Substitutions in an antibody Fv modelled against RimI

The target is the ribosomal protein S18 acetylase RimI from Pseudomonadota.

Target sequence: MDYELRPATFEDYPYCYRLTKRNMHELFYRHWGGWVPAEFRRGFVIKNISMVIIAGKRAGYLNVIKEPLPVYVANFQLSPAWQNRGIGTKLLNRLLATHSRDSIQLTTFEDNPAKRLYERMGFVVVEKNGMTVRMEKPPSKVSGSD

Starting Fv, with heavy chain (HC) and light chain (LC) each numbered sequentially: VH: EVQLQESGPSLVKPSQTLSLTCSVTGDINYYFSWSWIRKFPGNKLEYMGYINFWGYTNYHPSLKSRISITRDTSKNQHYLQLSSVTTEDTATYYCANTPANYWGEGTLVTVSA VL: DIVLTQSPATLSVTPGDSVSLSCRASQSHTRRFHWYQQKSHESPRLLIKYADYLESGIPSRFSGSGSGTDFTLSINSVETEDFGMYFCQQRNPNRITFGGGTKLEIK

The two are predicted to dock like this:
């Protein structure tokens, strides 16, 4: 199943908000006592957001801050219907290839199932605070000069 | 571009609390951890601690009883407080992001009677 | 805690010399070693990241190498602008430590 990426518009905000809350609220309640709408709004900077489209419908989104370096994956969400089908892996591989010369960081809960995917892709834990971990993938080594 | 600037007193008396402010301007990544680092006379660097996006702090164990790092996200500022200072706390204090690829200019703080 | 030991403490050289600065970690860990330069009256500047990746804008006469517990910063043909302090840094989760520094000075 092929996906398409398009820039987000402000009309996508309710979709991204509801999807993220649905996917993450149990982890937030377990670790921090609940979902905080204002923090989601603060992180939703439209220029950083790409919508994942499958079969003409929204299937998820990426929130990637490219500057200032290091590259930061602020959010990476797929709808439940498209999870566990290898699409997340394809999207992450594309992201890693696009930014192979930069280090890439993200933060997740230690008990988030997605952490195992990040580890397989070469991310390692660089900060641990309670149940949150910041993970980092270093730049890919470029053989030869030029 | 990210710019960091430290501000606060340059002279503090022993037993007082040292209070510094880091102001961040430019293209701000709100998910950075923000840290304080100091350089002693004799050119030794010490990583003092950080505060992350979620508000968690992590401090150097030798400072744990005396240090507080806090933030005001609406002002893009983070703060260092170091209580019960002695002359051994005389140093140049820097704020930085993690992984410390952006640094402030540094501010010298002298602890003297 | 991982202790970083830099050697030598001071290195006196003539411009044009090639030099190596050593950083030894008290225990093995990932290659999350970084090298910083600090000239007089300046903030530290990142030179080398991840043991051997040159930071953008840093001259190619700088290079890094090493793994395990032993890491080296090399400067091929030292220039007068290179004199100053050099620090290694490592990161484990929640613990960032610096080496004691090497002063590179003119002979």
């Amino acid at each position: 199943m092929d996906y398409e990426l398009r820039p987000a518009t402000f009309e996508d905000y309710p979709y991204c908000y509801r999807l993220t809350k649905r996917n993450m609220h149990e982890l937030f309640y377990r670790h921090w006592g609940g979902w905080v709408p204002a923090e989601f709004r603060r992180g939703f900077v439209i220029k950083n957001i790409s919508m994942v489209i499958i079969a003409g419908k929204r299937a998820g989104y990426l929130n990637v801050i490219k500057e200032p370096l290091p590259v930061y994956v602020a959010n990476f969400q797929l709808s439940p219907a498209w999870q566990n089908r290898g699409i997340g892996t394809k999207l992450l591989n594309r992201l890693l290839a696009t930014h192979s010369r930069d280090s890439i960081q993200l933060t997740t809960f230690e008990d988030n199932p997605a952490k195992r995917l990040y580890e397989r892709m070469g991310f390692v834990v660089v900060e641990k605070n309670g149940m949150t971990v910041r993970m980092e993938k270093p730049p890919s080594k470029v053989s030869g000069s030029d | 571009e990210v710019q960091l600037q430290e501000s606060g007193p340059s002279l503090v008396k022993p037993s007082q609390t040292l209070s510094l402010t880091c102001s961040v301007t430019g293209d701000i990544n709100y998910y950075f951890s923000w840290s304080w680092i100091r350089k002693f006379p004799g050119n030794k660097l010490e990583y003092m601690g950080y505060i992350n996006f979620w508000g968690y702090t992590n401090y150097h164990p030798s400072l744990k009883s005396r240090i507080s790092i806090t933030r005001d996200t609406s002002k893009n500022q983070h703060y260092l407080q170091l209580s019960s200072v002695t002359t051994e706390d005389t140093a140049t204090y820097y704020c930085a992001n993690t992984p410390a690829n952006y640094w402030g200019e540094g501010t010298l703080v002298t602890v003297s009677a | 805690d991982i202790v970083l030991t830099q050697s030598p403490a001071t290195l006196s050289v003539t411009p044009g010399d090639s030099v190596s600065l050593s950083c030894r970690a008290s225990q093995s860990h990932t290659r999350r070693f970084h090298w910083y330069q600090q000239k007089s009256h300046e903030s530290p500047r990142l030179l080398i990241k991840y043991a051997d990746y040159l930071e953008s804008g840093i001259p190619s006469r700088f290079s890094g190498s090493g793994s395990g517990t032993d890491f080296t910063l090399s400067i091929n043909s030292v220039e007068t602008e290179d004199f100053g302090m050099y620090f290694c840094q490592q990161r484990n989760p929640n613990r960032i430590t610096f080496g004691g520094g090497t002063k590179l000075e003119i002979k």

All structures and binding effects described here are computed, not measured.

Round 1. LC R32K + R91Y replaces Arg32, which grazes target Val124, Val125 and Val126, and Arg91, which has no steady contact. Predicted binding is sharply reduced. The variant cannot be placed on the target with confidence, so the cause is unclear.

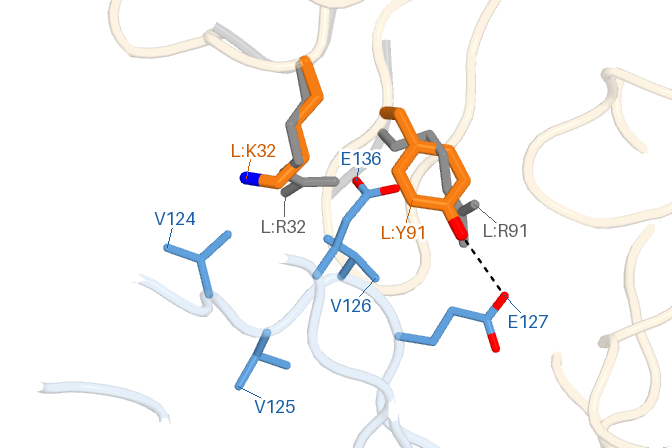
LC R32K + R91Y near target Val124 to Glu127 and Glu136, with old side chains gray, new ones orange and target residues blue. Here and below, any dashes link polar atoms that lie close in one sampled model; some don't hold up in repeat predictions, and the text doesn't count them.

Round 2. LC Y53T changes a CDR-L2 tyrosine that lies along target Pro139, Ser140 and Lys141 and hydrogen-bonds to the Pro139 backbone. The variant scores below the parent sequence. Threonine only brushes Pro139 and is probably too short to cover this loop.

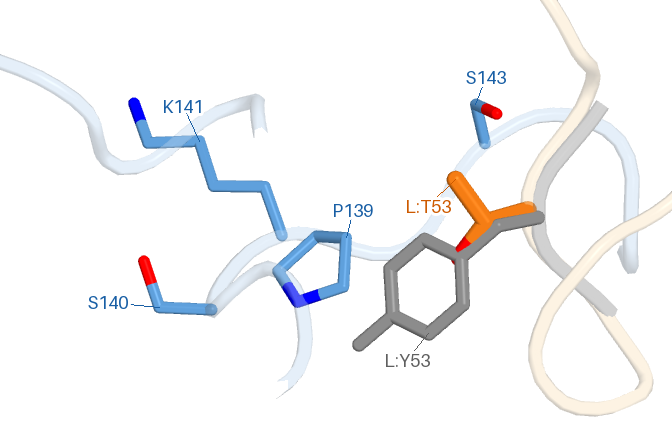
LC Y53T with target Pro139, Ser140 and Lys141.

Round 3. HC F32Y + LC Y50N alters HC Phe32, which rests on target Pro68, Leu69 and Pro70, and LC Tyr50, which contacts Glu136 and Pro138 and hydrogen-bonds to Glu136. Predicted binding is greatly reduced. The Fv shifts, with Tyr32 keeping only Pro68 and Asn50 grazing Val126. Either disrupted ring contact could be responsible.

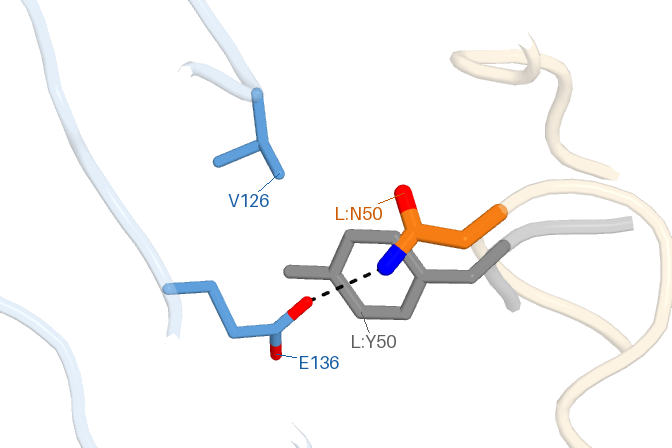
LC Y50N with target Val126 and Glu136, the old binder overlaid on the new pose.

Round 4. LC Y50L replaces the same tyrosine beside target Glu136 and Pro138, this time alone. It scores far below the parent sequence. Leucine contacts Val124, Val126 and Pro138 but not Glu136, and LC Tyr53 loses Pro139. A branched aliphatic group seems a poor substitute for the tyrosine.

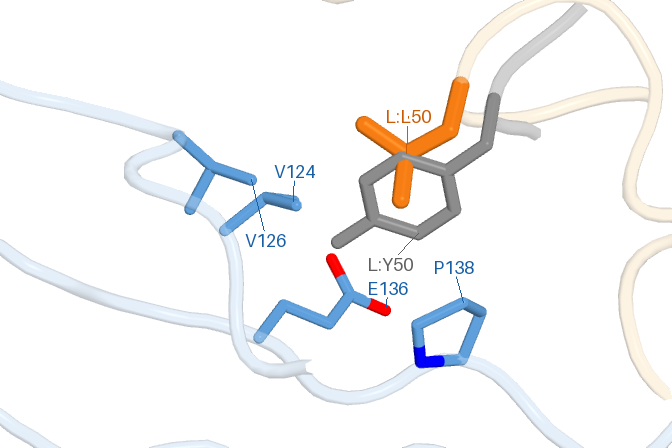
LC Y50L with target Val124, Val126, Glu136 and Pro138, the old binder overlaid on the new pose.

Round 5. HC T98F enlarges a CDR-H3 residue that lightly touches target Gln105 and Glu127. Predicted binding is reduced. Phenylalanine reaches Val126, but HC Pro99 leaves target Pro70 and the salt bridge from LC Asp52 to Lys141 breaks. The added bulk may disturb the surrounding fit.

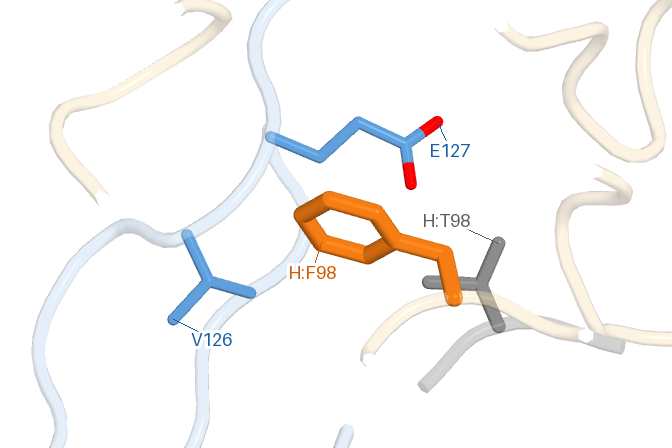
HC T98F with target Val126 and Glu127.

Round 6. LC R91N replaces the CDR-L3 arginine that has no stable partner. Predicted binding is essentially unchanged, and the parent sequence is kept. Asparagine hydrogen-bonds to the backbone of target Val126, perhaps merely trading a bond with water for one with protein.

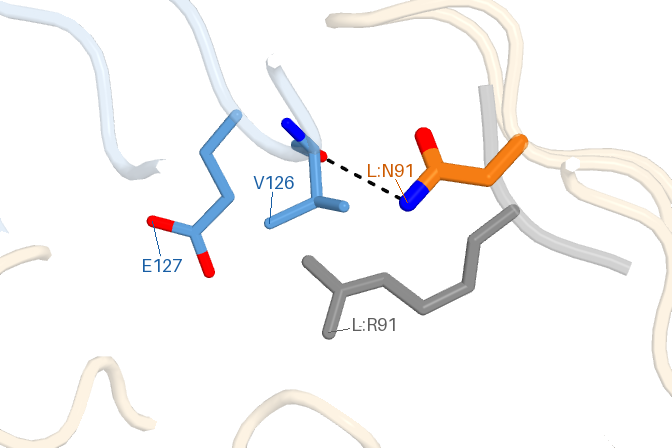
LC R91N with target Val126 and Glu127.

Round 7. HC F53W changes a CDR-H2 phenylalanine without steady target contact. Predicted binding is improved, and the variant becomes the parent sequence. The indole packs against target Trp32 and Thr107, while HC Tyr56 gains a hydrogen bond to the Gly130 backbone. The larger ring probably spans a gap that phenylalanine leaves open.

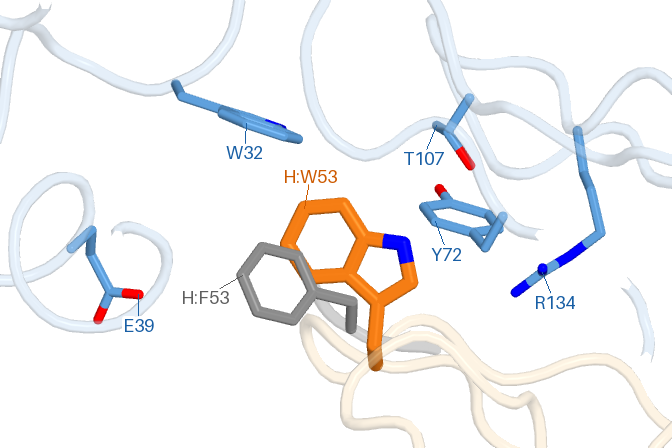
HC F53W with target Trp32, Glu39, Tyr72, Thr107 and Arg134.

Round 8. HC F32K + LC N94T replaces the ring on target Pro68 to Pro70 and the asparagine bonded to the Lys128 backbone. A large reduction in predicted binding follows. No reliable complex emerges. Charge may suit the nonpolar loop poorly, but the two effects cannot be separated.

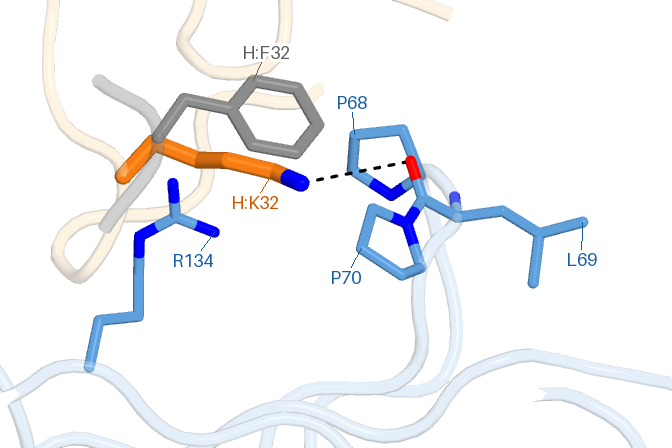
HC F32K with target Pro68, Leu69, Pro70 and Arg134.

Round 9. HC W54D + LC Y53I replaces HC Trp54, which contacts target Trp32, Asn129 and Thr132, and LC Tyr53, now hydrogen-bonded along the backbone from Pro139 to Lys141. The pair scores about level with the parent sequence and is not retained. Asp54 makes only glancing contacts, and Ile53 keeps just Pro139. New contacts from HC Asn52 to target Asn129 and Arg134 may offset the losses.

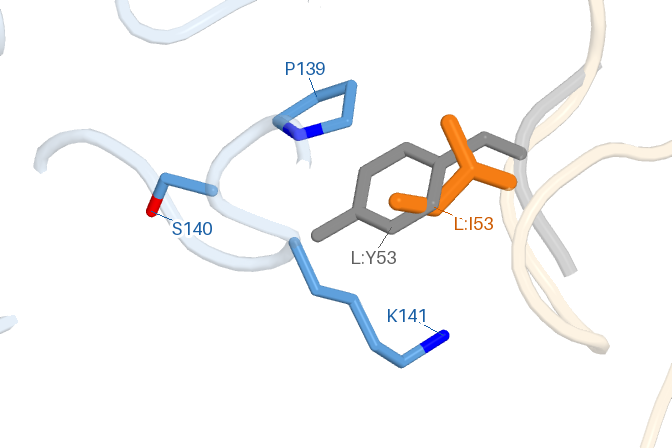
LC Y53I with target Pro139, Ser140 and Lys141.

Round 10. LC P93W changes a CDR-L3 proline seated against target Val125, Val126 and Lys128. Predicted binding is much reduced. Tryptophan touches only Val125 despite its size, suggesting that proline's compact shape or backbone constraint suits this strand.

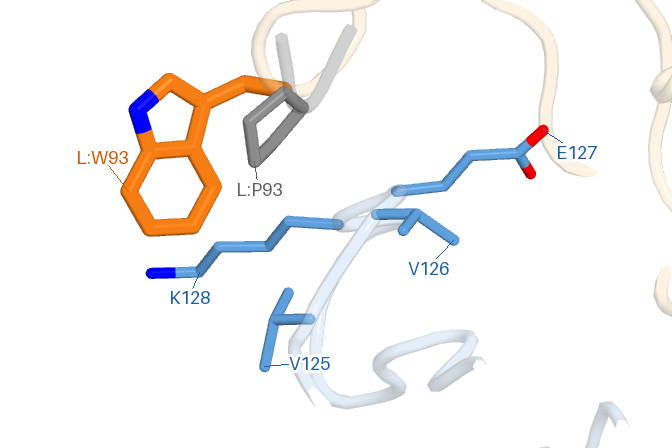
LC P93W with target Val125 to Lys128.

Round 11. HC N29A + LC D52I removes an asparagine touching target Ile65 and Pro68 and an aspartate paired with Lys141. The result scores well below the parent sequence. Ala29 retains only Pro68, Ile52 finds no steady partner, and HC Phe32 loses target Leu69 and Pro70. Both the lost salt bridge and the looser CDR-H1 packing could contribute.

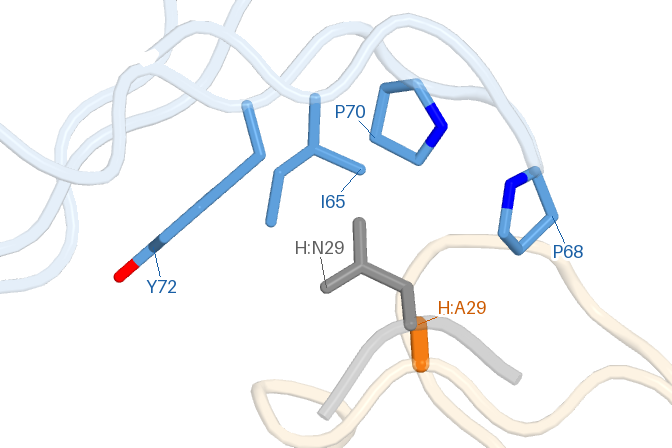
HC N29A with target Ile65, Pro68, Pro70 and Tyr72.

Round 12. LC Y50N + Y53L replaces both CDR-L2 tyrosines, which together contact target Ser103, Glu136 and Pro138 to Lys141. Predicted binding is strongly reduced. Asn50 still hydrogen-bonds to Glu136 and Leu53 touches Pro139, but the salt bridge from LC Asp52 to Lys141 is gone. The smaller side chains probably cover too little of the loop.

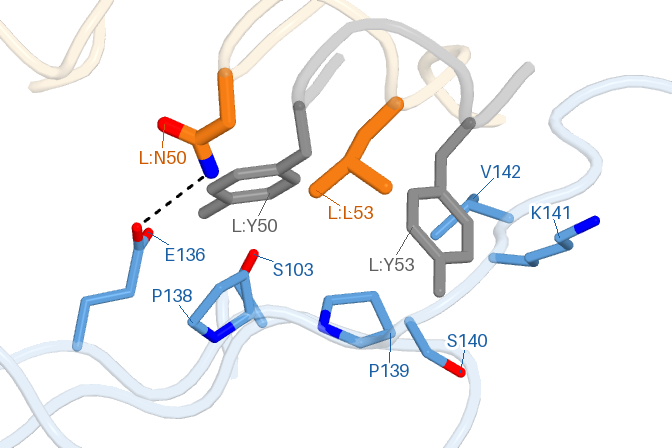
LC Y50N + Y53L with target Ser103, Glu136 and Pro138 to Lys141.

Round 13. HC Y31N replaces a CDR-H1 ring lying against target Ile65, Tyr72 and Ala74. This variant scores far below the parent sequence. Asparagine keeps the Tyr72 contact and the main-chain hydrogen bond to Arg134 but loses Ile65 and Ala74. Filling this hydrophobic patch therefore appears important.

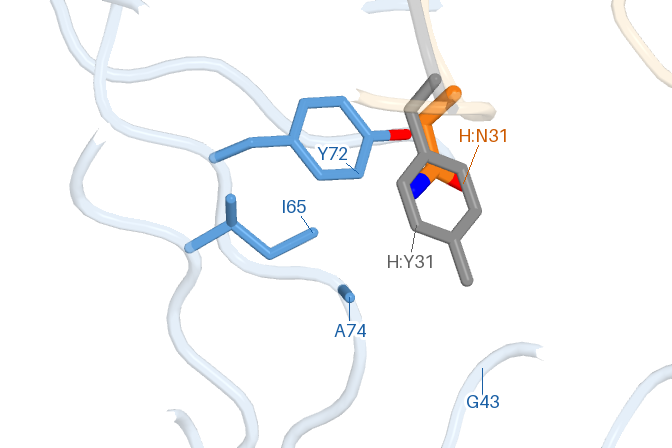
HC Y31N with target Gly43, Ile65, Tyr72 and Ala74.

Round 14. LC Y50F removes the hydroxyl from a tyrosine that hydrogen-bonds to target Ser103 and Glu136 and contacts Pro138 and Pro139. Predicted binding is about unchanged, so tyrosine stays. Phenylalanine forms neither bond yet still packs against Glu136 and Pro138. Together with the leucine result, this suggests that the ring matters more than the hydroxyl.

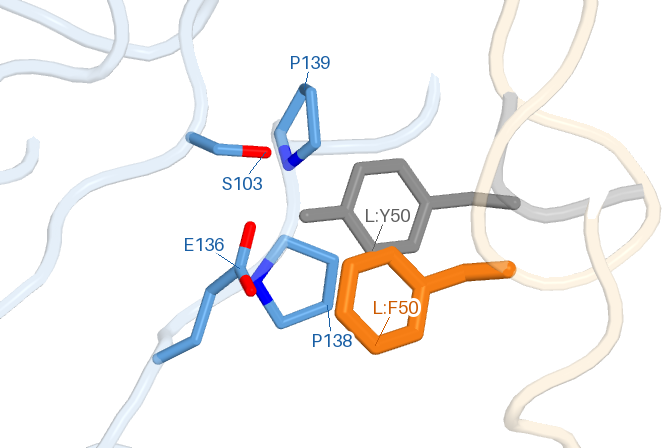
LC Y50F with target Ser103, Glu136, Pro138 and Pro139.

Round 15. HC Y50V + LC R91T changes a CDR-H2 tyrosine that contacts target Glu127 and hydrogen-bonds to Asn129, along with the unpartnered arginine. Predicted binding is substantially reduced. Val50 reaches only Glu127, and Thr91 skims Val126. Since LC position 91 tolerates asparagine, the lost tyrosine is the likelier cause, though it is not tested alone.

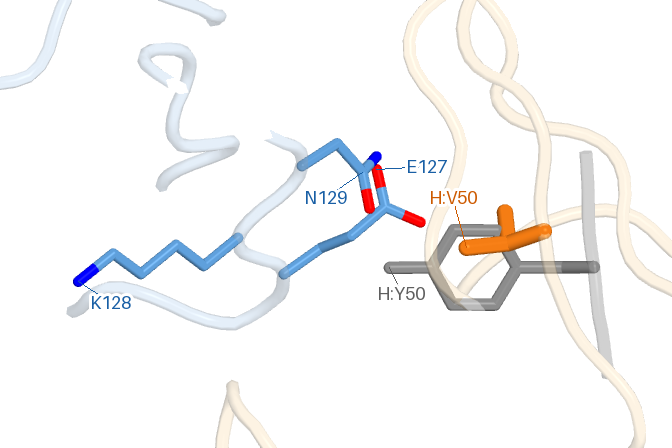
HC Y50V with target Glu127, Lys128 and Asn129.

Round 16. HC W54R replaces the tryptophan against target Trp32, Asn129 and Thr132. The variant scores above the parent sequence and takes its place. Arginine keeps only Trp32, while HC Trp53 gains a hydrogen bond to Thr107 and LC Arg32 a salt bridge to Glu136. A cation–π interaction is possible, but other contacts are lost and the source of the gain is uncertain.

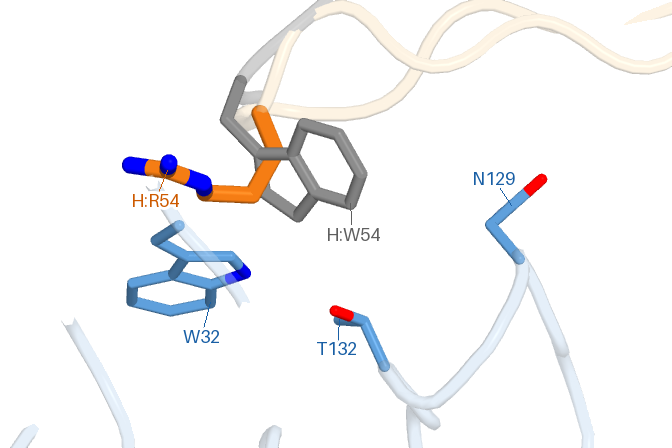
HC W54R with target Trp32, Asn129 and Thr132.

Round 17. HC P99Y + LC R32F replaces a CDR-H3 proline touching target Pro70 and a CDR-L1 arginine that contacts Val124 and Val126 and pairs with Glu136. Predicted binding is improved, and both substitutions are kept. Tyr99 contacts Pro70, Ser103 and Glu136 and hydrogen-bonds to Ser103. Phe32 covers both valines, Glu136 and Pro138, while LC Arg91 takes over the salt bridge. Broader aromatic packing with the charge pair preserved may explain the gain, which cannot be assigned to either substitution.

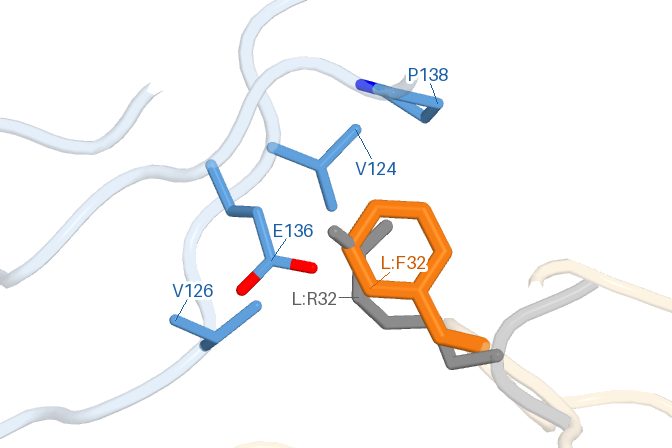
LC R32F with target Val124, Val126, Glu136 and Pro138.

The best design carries HC F53W + W54R + P99Y and LC R32F. Its interface is confidently modelled, and its predicted binding is greatly improved over the start.

Final sequence: VH: EVQLQESGPSLVKPSQTLSLTCSVTGDINYYFSWSWIRKFPGNKLEYMGYINWRGYTNYHPSLKSRISITRDTSKNQHYLQLSSVTTEDTATYYCANTYANYWGEGTLVTVSA VL: DIVLTQSPATLSVTPGDSVSLSCRASQSHTRFFHWYQQKSHESPRLLIKYADYLESGIPSRFSGSGSGTDFTLSINSVETEDFGMYFCQQRNPNRITFGGGTKLEIK

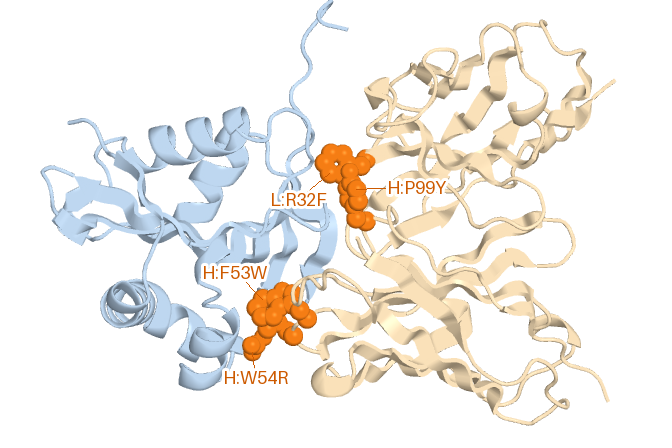
The final complex, with the target pale blue, the binder pale orange and side chains that differ from the start as orange spheres.

Against RimI, the predictions favor aromatic rings at HC 31 for target Ile65, Tyr72 and Ala74, at LC 50 for Glu136 and Pro138, and tryptophan at HC 53 for Trp32 and Thr107. They also favor arginine at HC 54, proline at LC 93 and tyrosine over threonine at LC 53. Evidence from paired substitutions supports HC Phe32 on the Pro68 to Pro70 loop, HC Tyr50 at Asn129, HC Tyr99 together with LC Phe32 around Glu136, and an acidic LC 52 facing Lys141. They disfavor replacing the rings at HC 31 or LC 50 with smaller, nonaromatic side chains, and adding bulky rings at HC 98 or LC 93.